The starting design is a 118-residue nanobody (VHH) modelled against a SEA domain-containing protein from the Patescibacteria group. The target sequence may be a single domain of that protein.

Target: MNMTKLLKQGDFFKSSDLSLAVTISLWFPLDLIDKTNPKRAEFIFKREQGLDELVESYWSGKLRIEPKQFTSQMRIIKSRLYEN

Starting nanobody: QVQLVESGGGLVQAGGSLRLSCAASRSIFNFLIIGWYRQAPGKQRELVADIIGESNTRYADSVKGRFTIARDNAKNTAYLQMNSLKPEDTAVYYCNALPPGRRGERLWGQGTQVTVSS

Modelled complex:
């Protein structure tokens, strides 16, 4: 999907923070990885109910995640990030 | 696999109260969203109340002040306390949740009938 079209169609959350993106992807699908800047990929999520609260919990240190679930998801997201 | 089972529905007179329960088949500590939707005959399913995270509650305008949602992680259960019931509250009530690892896909219970007679 075209990055410009995604930005025009809805409210999206994006971040270049890998750990945050992996965390969000445990509950919400990763919509797109924007690699137009090859030095700084951006992870894009459709803004849905609960996403903003999840992000707030992440930064405030209140989020609890099962460690193997996180590391497994990290492998998946990294695989997508580096695919050709 | 996580299952959600609703209970506590039934027939009640207007002005009465009911407490719905939604029991999960495993721990709910990491469920981002737990909530209740309802669907009356011929109408679209609508949000009644949900909890996002531990304590961020939201209510439909039509139930504010009358309904209270709670989650009890120790019992793997969410509750909907329904007070001052009206005939327009008659519907099938569905429990709904967002656990991790489902790529945003919600879990739904089978529903429990609430019928409010005048």
């Amino acid at each position: 999907m075209n990055m410009t079209k995604l930005l025009k169609q809805g409210d999206f959350f994006k971040s270049s923070d890998l750990s945050l993106a992996v965390t969000i992807s445990l509950w919400f699908p990763l919509d797109l990885i924007d690699k137009t800047n090859p030095k700084r990929a951006e992870f894009i999520f459709k803004r849905e109910q609960g996403l903003d609260e999840l992000v707030e919990s992440y930064w405030s240190g209140k989020l609890r995640i099962e460690p193997k679930q996180f590391t497994s998801q990290m492998r998946i997201i990294k695989s997508r990030l580096y695919e050709n | 696999q996580v299952q959600l089972v609703e209970s506590g529905g039934g027939l009640v007179q207007a002005g009465g109260s009911l407490r719905l329960s939604c029991a999960a088949s495993r721990s709910i500590f990491n469920f981002l969203i737990i909530g209740w939707y309802r669907q009356a005959p011929g109408k679209q399913r609508e949000l009644v109340a949900d909890i996002i995270g531990e304590s961020n509650t939201r209510y439909a305008d039509s139930v504010k002040g009358r309904f209270t949602i709670a989650r009890d992680n120790a019992k793997n259960t969410a509750y909907l306390q329904m007070n001052s019931l009206k005939p327009e509250d008659t519907a099938v009530y569905y429990c709904n949740a967002l656990p991790p690892g489902r790529r945003g896909e919600r879990l739904w219970g089978q529903g429990t009938q609430v019928t409010v007679s005048s």

Numbering runs sequentially along each chain and follows no antibody scheme. The nanobody's CDR3 wraps the target's L26, W27 and F28, packing through L98 and P100 and forming backbone hydrogen bonds through G101 and G104. In CDR1, N30 has a backbone hydrogen bond to target W27, and L32 lies among target W27, F28, G50 and L54. CDR2 covers a more polar patch: I52 rests on target Q49, G50 and E53, while N56 hydrogen-bonds to E53 and R58 to Q49.

Nothing here is measured: structures are predicted, and changes in binding follow how the predicting model rates each variant's interface. Every replacement is in the nanobody, and each variant is built on the running best and compared with it.

R58L+P100D scores far below the starting design. R58 in CDR2 hydrogen-bonds to target Q49, which a leucine side chain cannot do. P100 in CDR3 lies against target L26, W27 and Q69, where aspartate would bring a charge to a largely nonpolar surface. The variant has no reliable pose, and either replacement could be responsible.

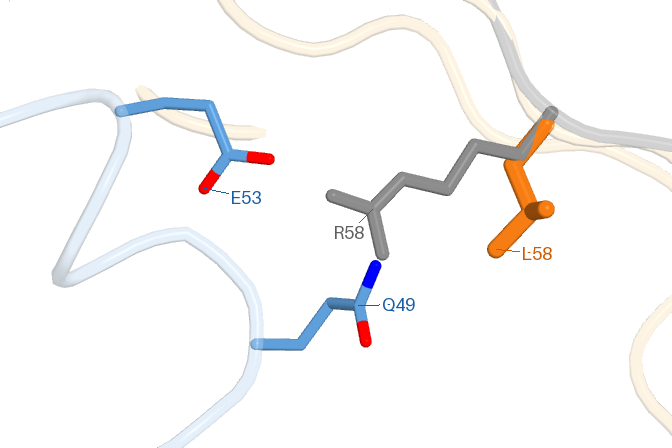
R58L laid onto the earlier pose near target Q49 and E53, with the old side chain gray, the new one orange and target residues blue. Dashes in these pictures mark polar contacts in a single prediction; only those that persist from model to model count as bonds in the text.

N30D+L98F is a better predicted binder and becomes the running best. F98 in CDR3 keeps the leucine's contacts with target W27 and F28, and an aromatic ring plausibly suits those aromatic neighbours. In CDR1, D30 only grazes target W27 and R64 in place of the earlier backbone hydrogen bond. Nanobody I52 also leaves target G50, and G104 loses its bond to W27. The contacts do not clearly explain the gain, which belongs to the pair.

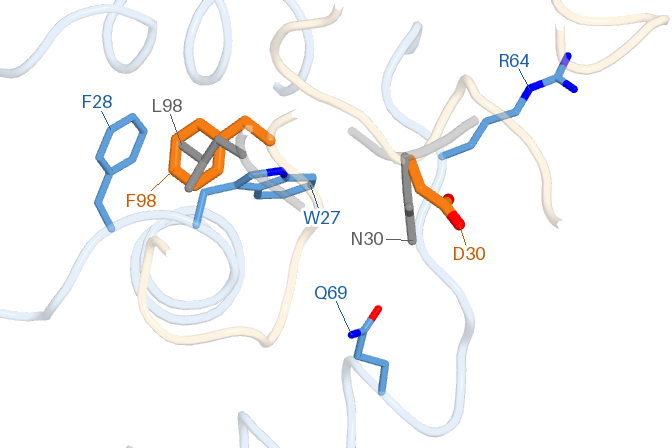
N30D+L98F with target W27, F28, R64 and Q69.

N56D+F98Y brings a large predicted loss. N56 in CDR2 hydrogen-bonds to target E53, so aspartate would set one negative charge beside another. Tyrosine adds a hydroxyl to the ring that sits on target W27 and F28. Both are plausible costs, but they cannot be separated, and no dependable pose emerges.

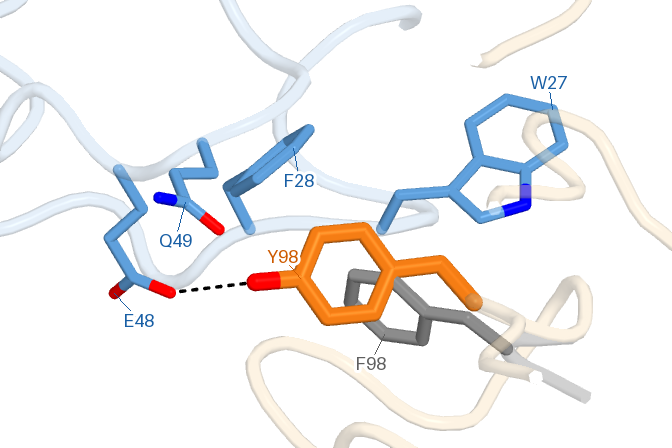
F98Y with target W27, F28, E48 and Q49.

L32V scores far below the running best. The CDR1 leucine reaches target W27, F28, G50 and L54, bridging both parts of the site. Valine is also nonpolar, but it is shorter and branches nearer the backbone, so it probably cannot fill the same space. The model cannot place this variant with confidence.

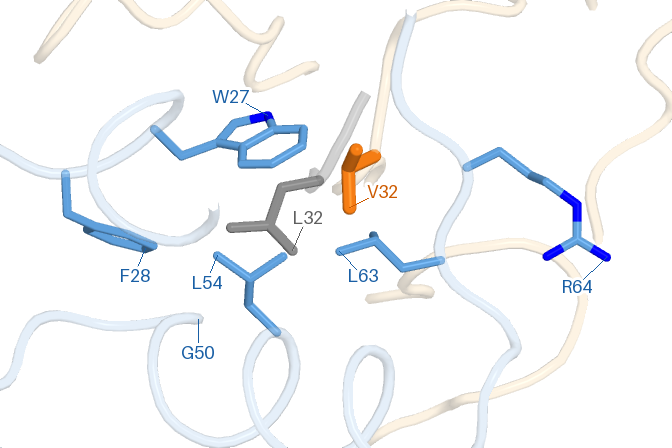
L32V with target W27, F28, G50, L54, L63 and R64.

F98Y+P100W is a much poorer predicted binder. It alters both CDR3 side chains that pack on target W27, adding a hydroxyl to one and swapping the compact proline for a bulky double ring. The pose is uncertain. Tyrosine at 98 again appears in a loss, but again with a second replacement, so its own effect is unknown.

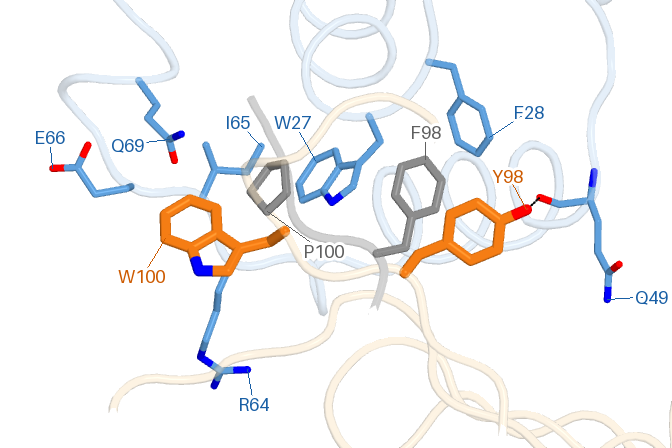
F98Y+P100W with target W27, F28, Q49 and Q69 among the residues drawn.

R58K scores about level with the running best and is not kept. The arginine's hydrogen bond to target Q49 gives way to a lysine salt bridge with target E53. Nanobody F29 picks up target E66 and G104 regains its backbone bond to W27, while I52 slips off Q49. Either long, positive side chain seems acceptable here, and a new salt bridge need not bring a predicted gain.

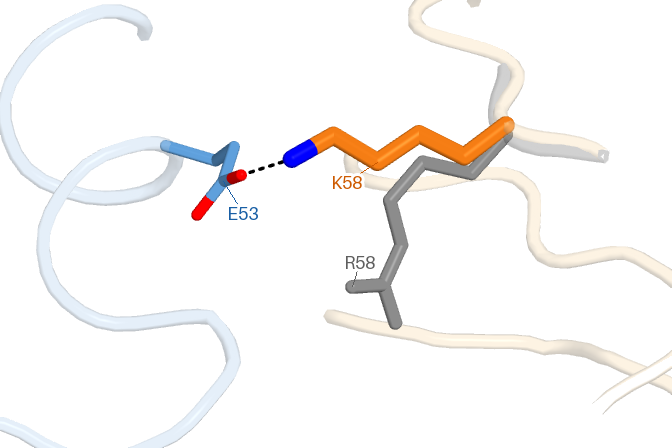
R58K beside target E53, with the old nanobody laid onto the new pose.

With P99F, the predicted loss is large. This CDR3 proline only brushes target L26 and W27, so there is little direct contact to lose, yet the variant finds no convincing pose. Proline restricts the backbone, and it may hold its neighbours F98 and P100 in position.

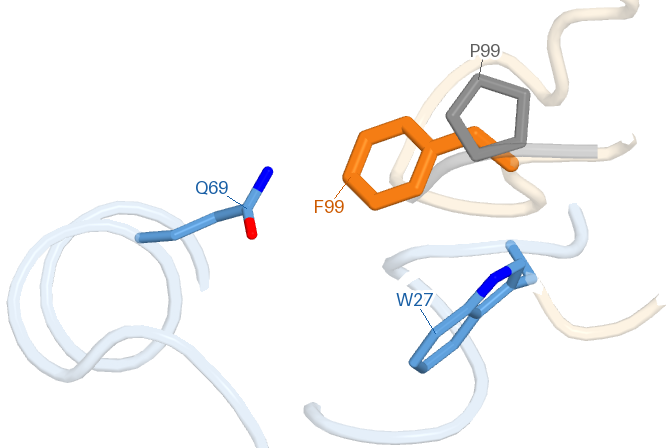
P99F laid onto the earlier pose near target W27 and Q69.

R103G gives a predicted gain and is carried forward. Neither the arginine nor the glycine at this CDR3 position keeps a steady contact with the target, so the contacts do not explain the result. Dropping a long, charged side chain may help the loop settle, though that is conjecture.

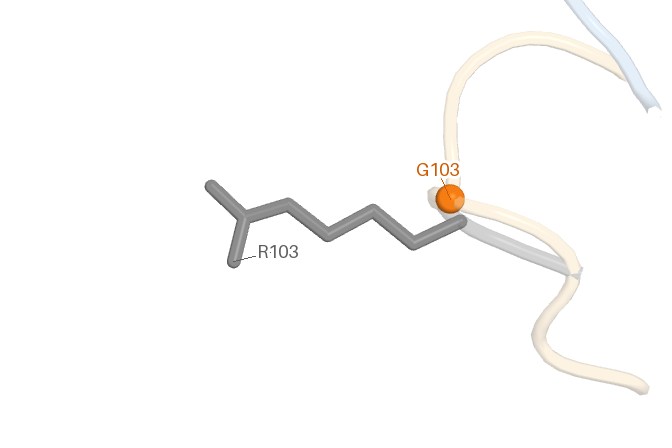
R103G, with no target residue close enough to draw.

R58K+P100K scores far below the new running best and lacks a trustworthy pose. Here R58 packs against target Q49, and P100 against L26, W27 and Q69. Since R58K alone made little difference on the previous design, suspicion falls on P100K, which puts a flexible, charged chain where a rigid nonpolar ring sat.

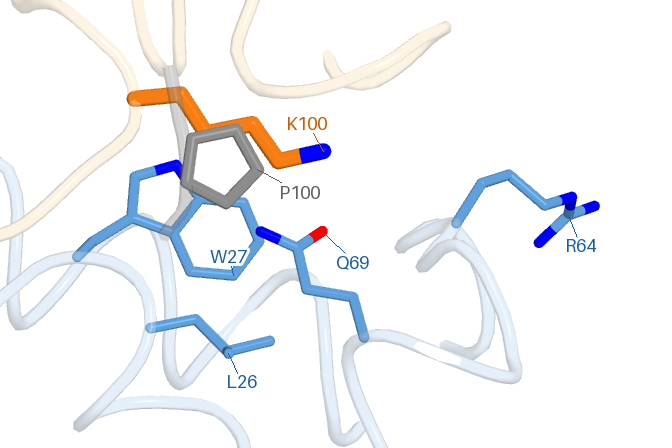
P100K with target L26, W27, R64 and Q69.

P99T is a far poorer predicted binder. The proline makes only a glancing contact with target W27, yet the model again cannot settle on a pose. Small, polar threonine fares as large, nonpolar phenylalanine did, which suggests that proline's hold on the backbone matters more than side-chain size.

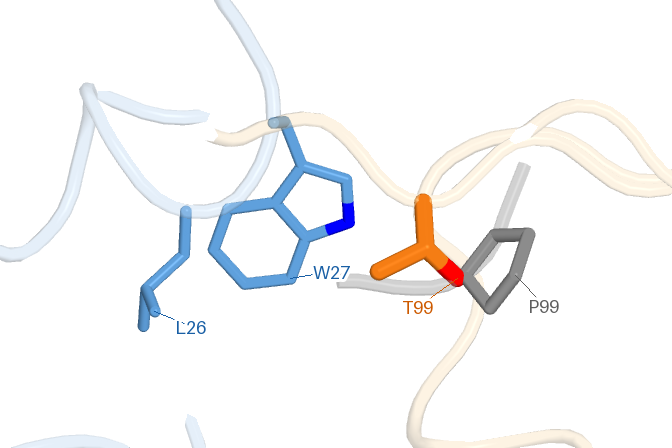
P99T laid onto the earlier pose near target L26 and W27.

P100Y on its own produces a large predicted loss. Tyrosine could in principle stack on target W27 or hydrogen-bond to Q69, but no reliable pose appears. The proline's close fit against these residues and L26, its restraint of the loop, or both, seem hard to reproduce with a larger side chain.

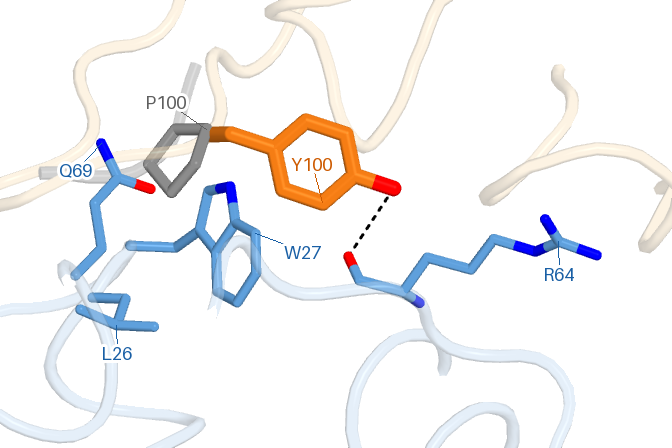
P100Y with target L26, W27, R64 and Q69.

F29Y+F98G falls far below the running best in score. F29 in CDR1 rests on target R64 and I65, and tyrosine makes its tip polar. F98 packs on target W27 and F28 and has a backbone hydrogen bond to W27. Glycine removes its whole side chain, which looks the greater disruption, but with two replacements and an uncertain pose the blame cannot be assigned.

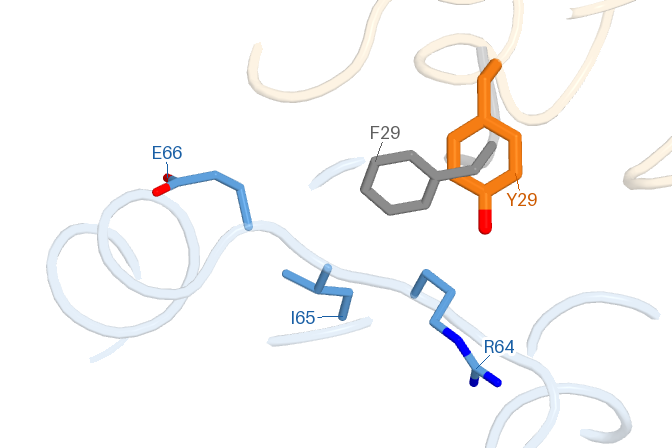
F29Y with target R64, I65 and E66.

For F98W+P99W, predicted binding drops sharply. The pair enlarges the ring on target W27 and F28 and removes the proline that skims W27. Adjacent tryptophans may crowd the loop, and the variant has no dependable placement. Losing P99 could be enough, given the single replacements there.

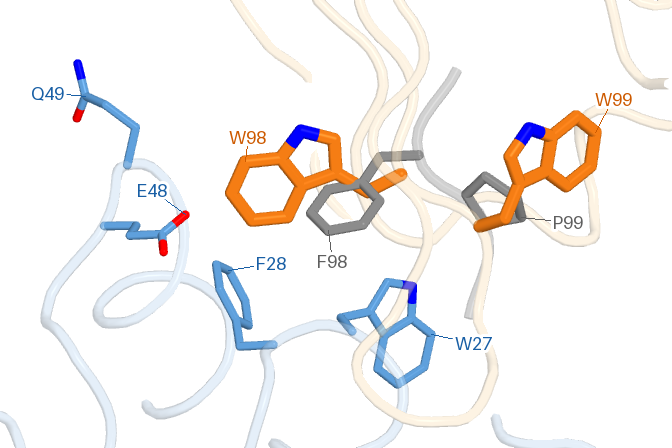
F98W+P99W with target W27, F28, E48 and Q49.

G53L+R58K is a much better predicted binder and takes over as the running best. Nanobody G53 in CDR2 has no steady contact, whereas leucine packs on the target's E53, presumably along the nonpolar stem of the glutamate. K58 only grazes target Q49, where arginine packed. Around them the interface fills in: nanobody I33 packs on Q49, D50 hydrogen-bonds to it, and I52 regains target G50. The earlier neutral result for R58K points toward the leucine, but G53L is not tried alone, so both share the credit.

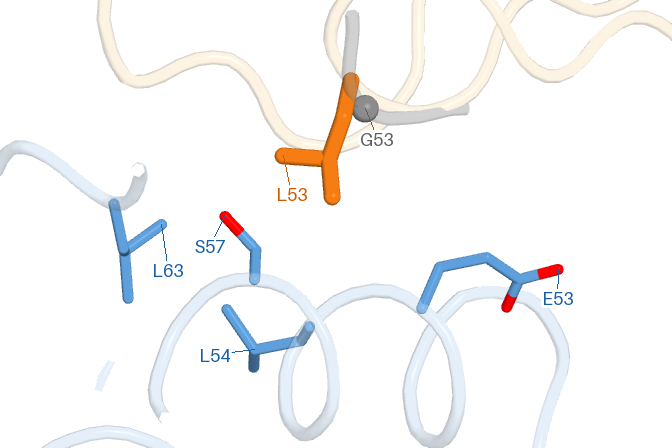
G53L with target E53, L54, S57 and L63.

F98W scores below this running best. Tryptophan still packs on target W27 and F28, but the backbone hydrogen bond from position 98 to W27 disappears. Nanobody G104 loses its own bond to W27, and P100 leaves target L26 while gaining a backbone hydrogen bond to Q69. The larger ring appears to nudge CDR3 out of its fit.

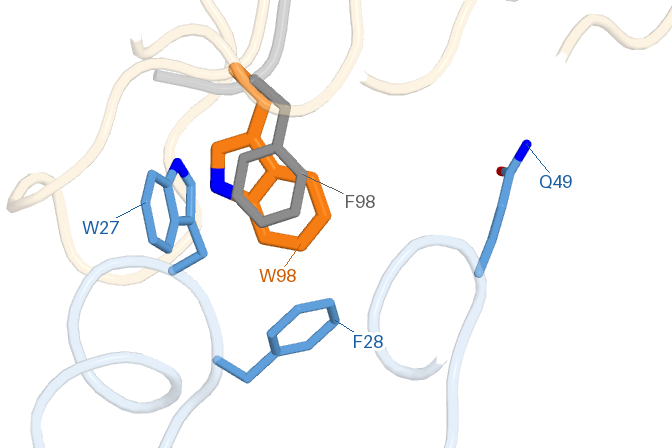
F98W with target W27, F28 and Q49.

P100H leads to a large predicted loss. Histidine keeps the proline's contacts with target L26, W27 and Q69 and adds a hydrogen bond to Q69. Farther away, however, nanobody F29 loses target I65, and nanobody L53 and N56 both lose target E53. The replacement seems to shift how the whole nanobody sits, costing more than the local bond supplies.

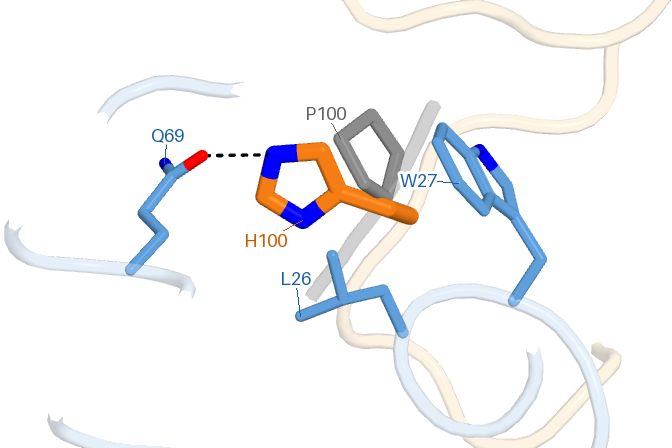
P100H with target L26, W27 and Q69.

F29S+L32Y is a much poorer predicted binder, with no credible pose. Serine removes the CDR1 ring that covers target R64 and I65. Tyrosine brings extra bulk and a hydroxyl into the space among target W27, F28, G50 and L54. Together with L32V, this fits a site sized for leucine, although F29S may account for the loss.

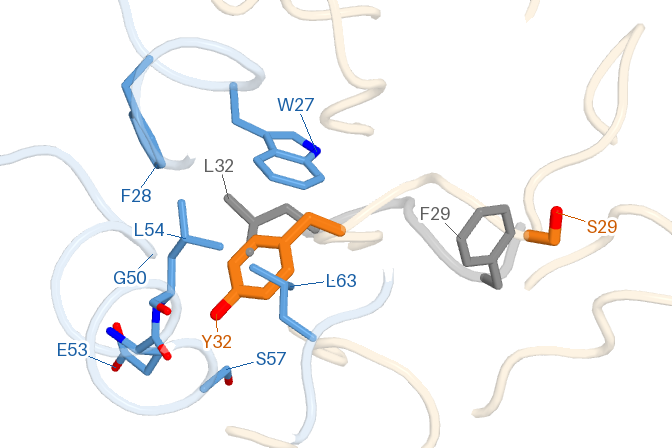
F29S+L32Y with target W27, F28, G50 and L54 among the residues drawn.

G103A leaves predicted binding essentially unchanged, and glycine stays. Both residues make only faint contact with target W27 and P29. Alanine's tolerance suggests that the earlier gain came from removing arginine more than from any special flexibility of glycine.

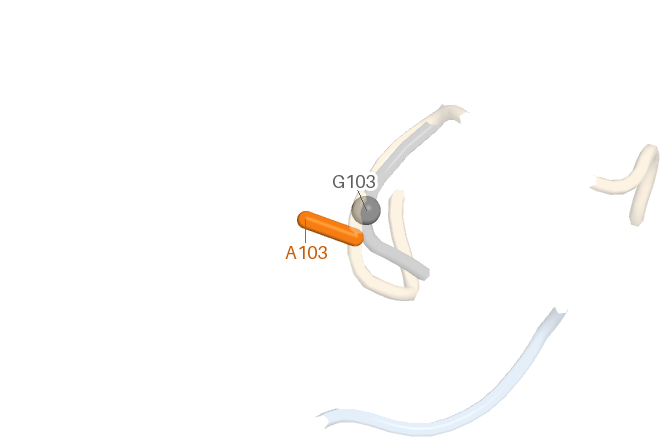
G103A, with no target residue near enough to be shown.

The best design overall carries N30D+G53L+R58K+L98F+R103G. It is a far better predicted binder than the start, and its interface is modelled with confidence.

Final nanobody: QVQLVESGGGLVQAGGSLRLSCAASRSIFDFLIIGWYRQAPGKQRELVADIILESNTKYADSVKGRFTIARDNAKNTAYLQMNSLKPEDTAVYYCNAFPPGRGGERLWGQGTQVTVSS

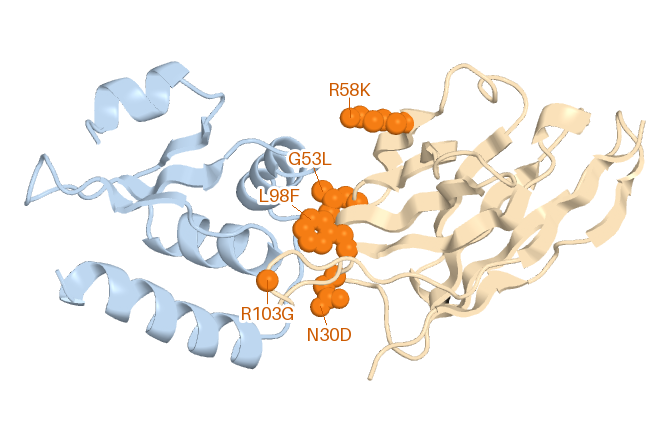
The final complex, with the target pale blue, the nanobody pale orange and side chains that differ from the start as orange spheres.

The predictions favor a binder that closely surrounds the target's W27 and F28. On the nanobody, that means leucine at 32, phenylalanine at 98 and proline at 100, with proline at 99 probably shaping the loop. Backbone hydrogen bonds complete the fit, from D30, F98 and G104 to target W27 and from G101 to target L26. Nanobody F29 extends the interface over target R64 and I65.

Around target Q49, G50 and E53, the predictions favor nonpolar packing from nanobody I33, I52 and L53, with hydrogen bonds from D50 and N56. Position 58 accepts arginine or lysine, and 103 does well with a small, uncharged residue.

They argue against replacing either CDR3 proline, shortening L32 to valine or enlarging F98 to tryptophan. Tyrosine at 32 or 98, glycine at 98, aspartate at 56, leucine at 58 and replacements of F29 also look unfavorable, but appear only in pairs. An added hydrogen bond or salt bridge is best judged by what happens to the rest of the modelled interface.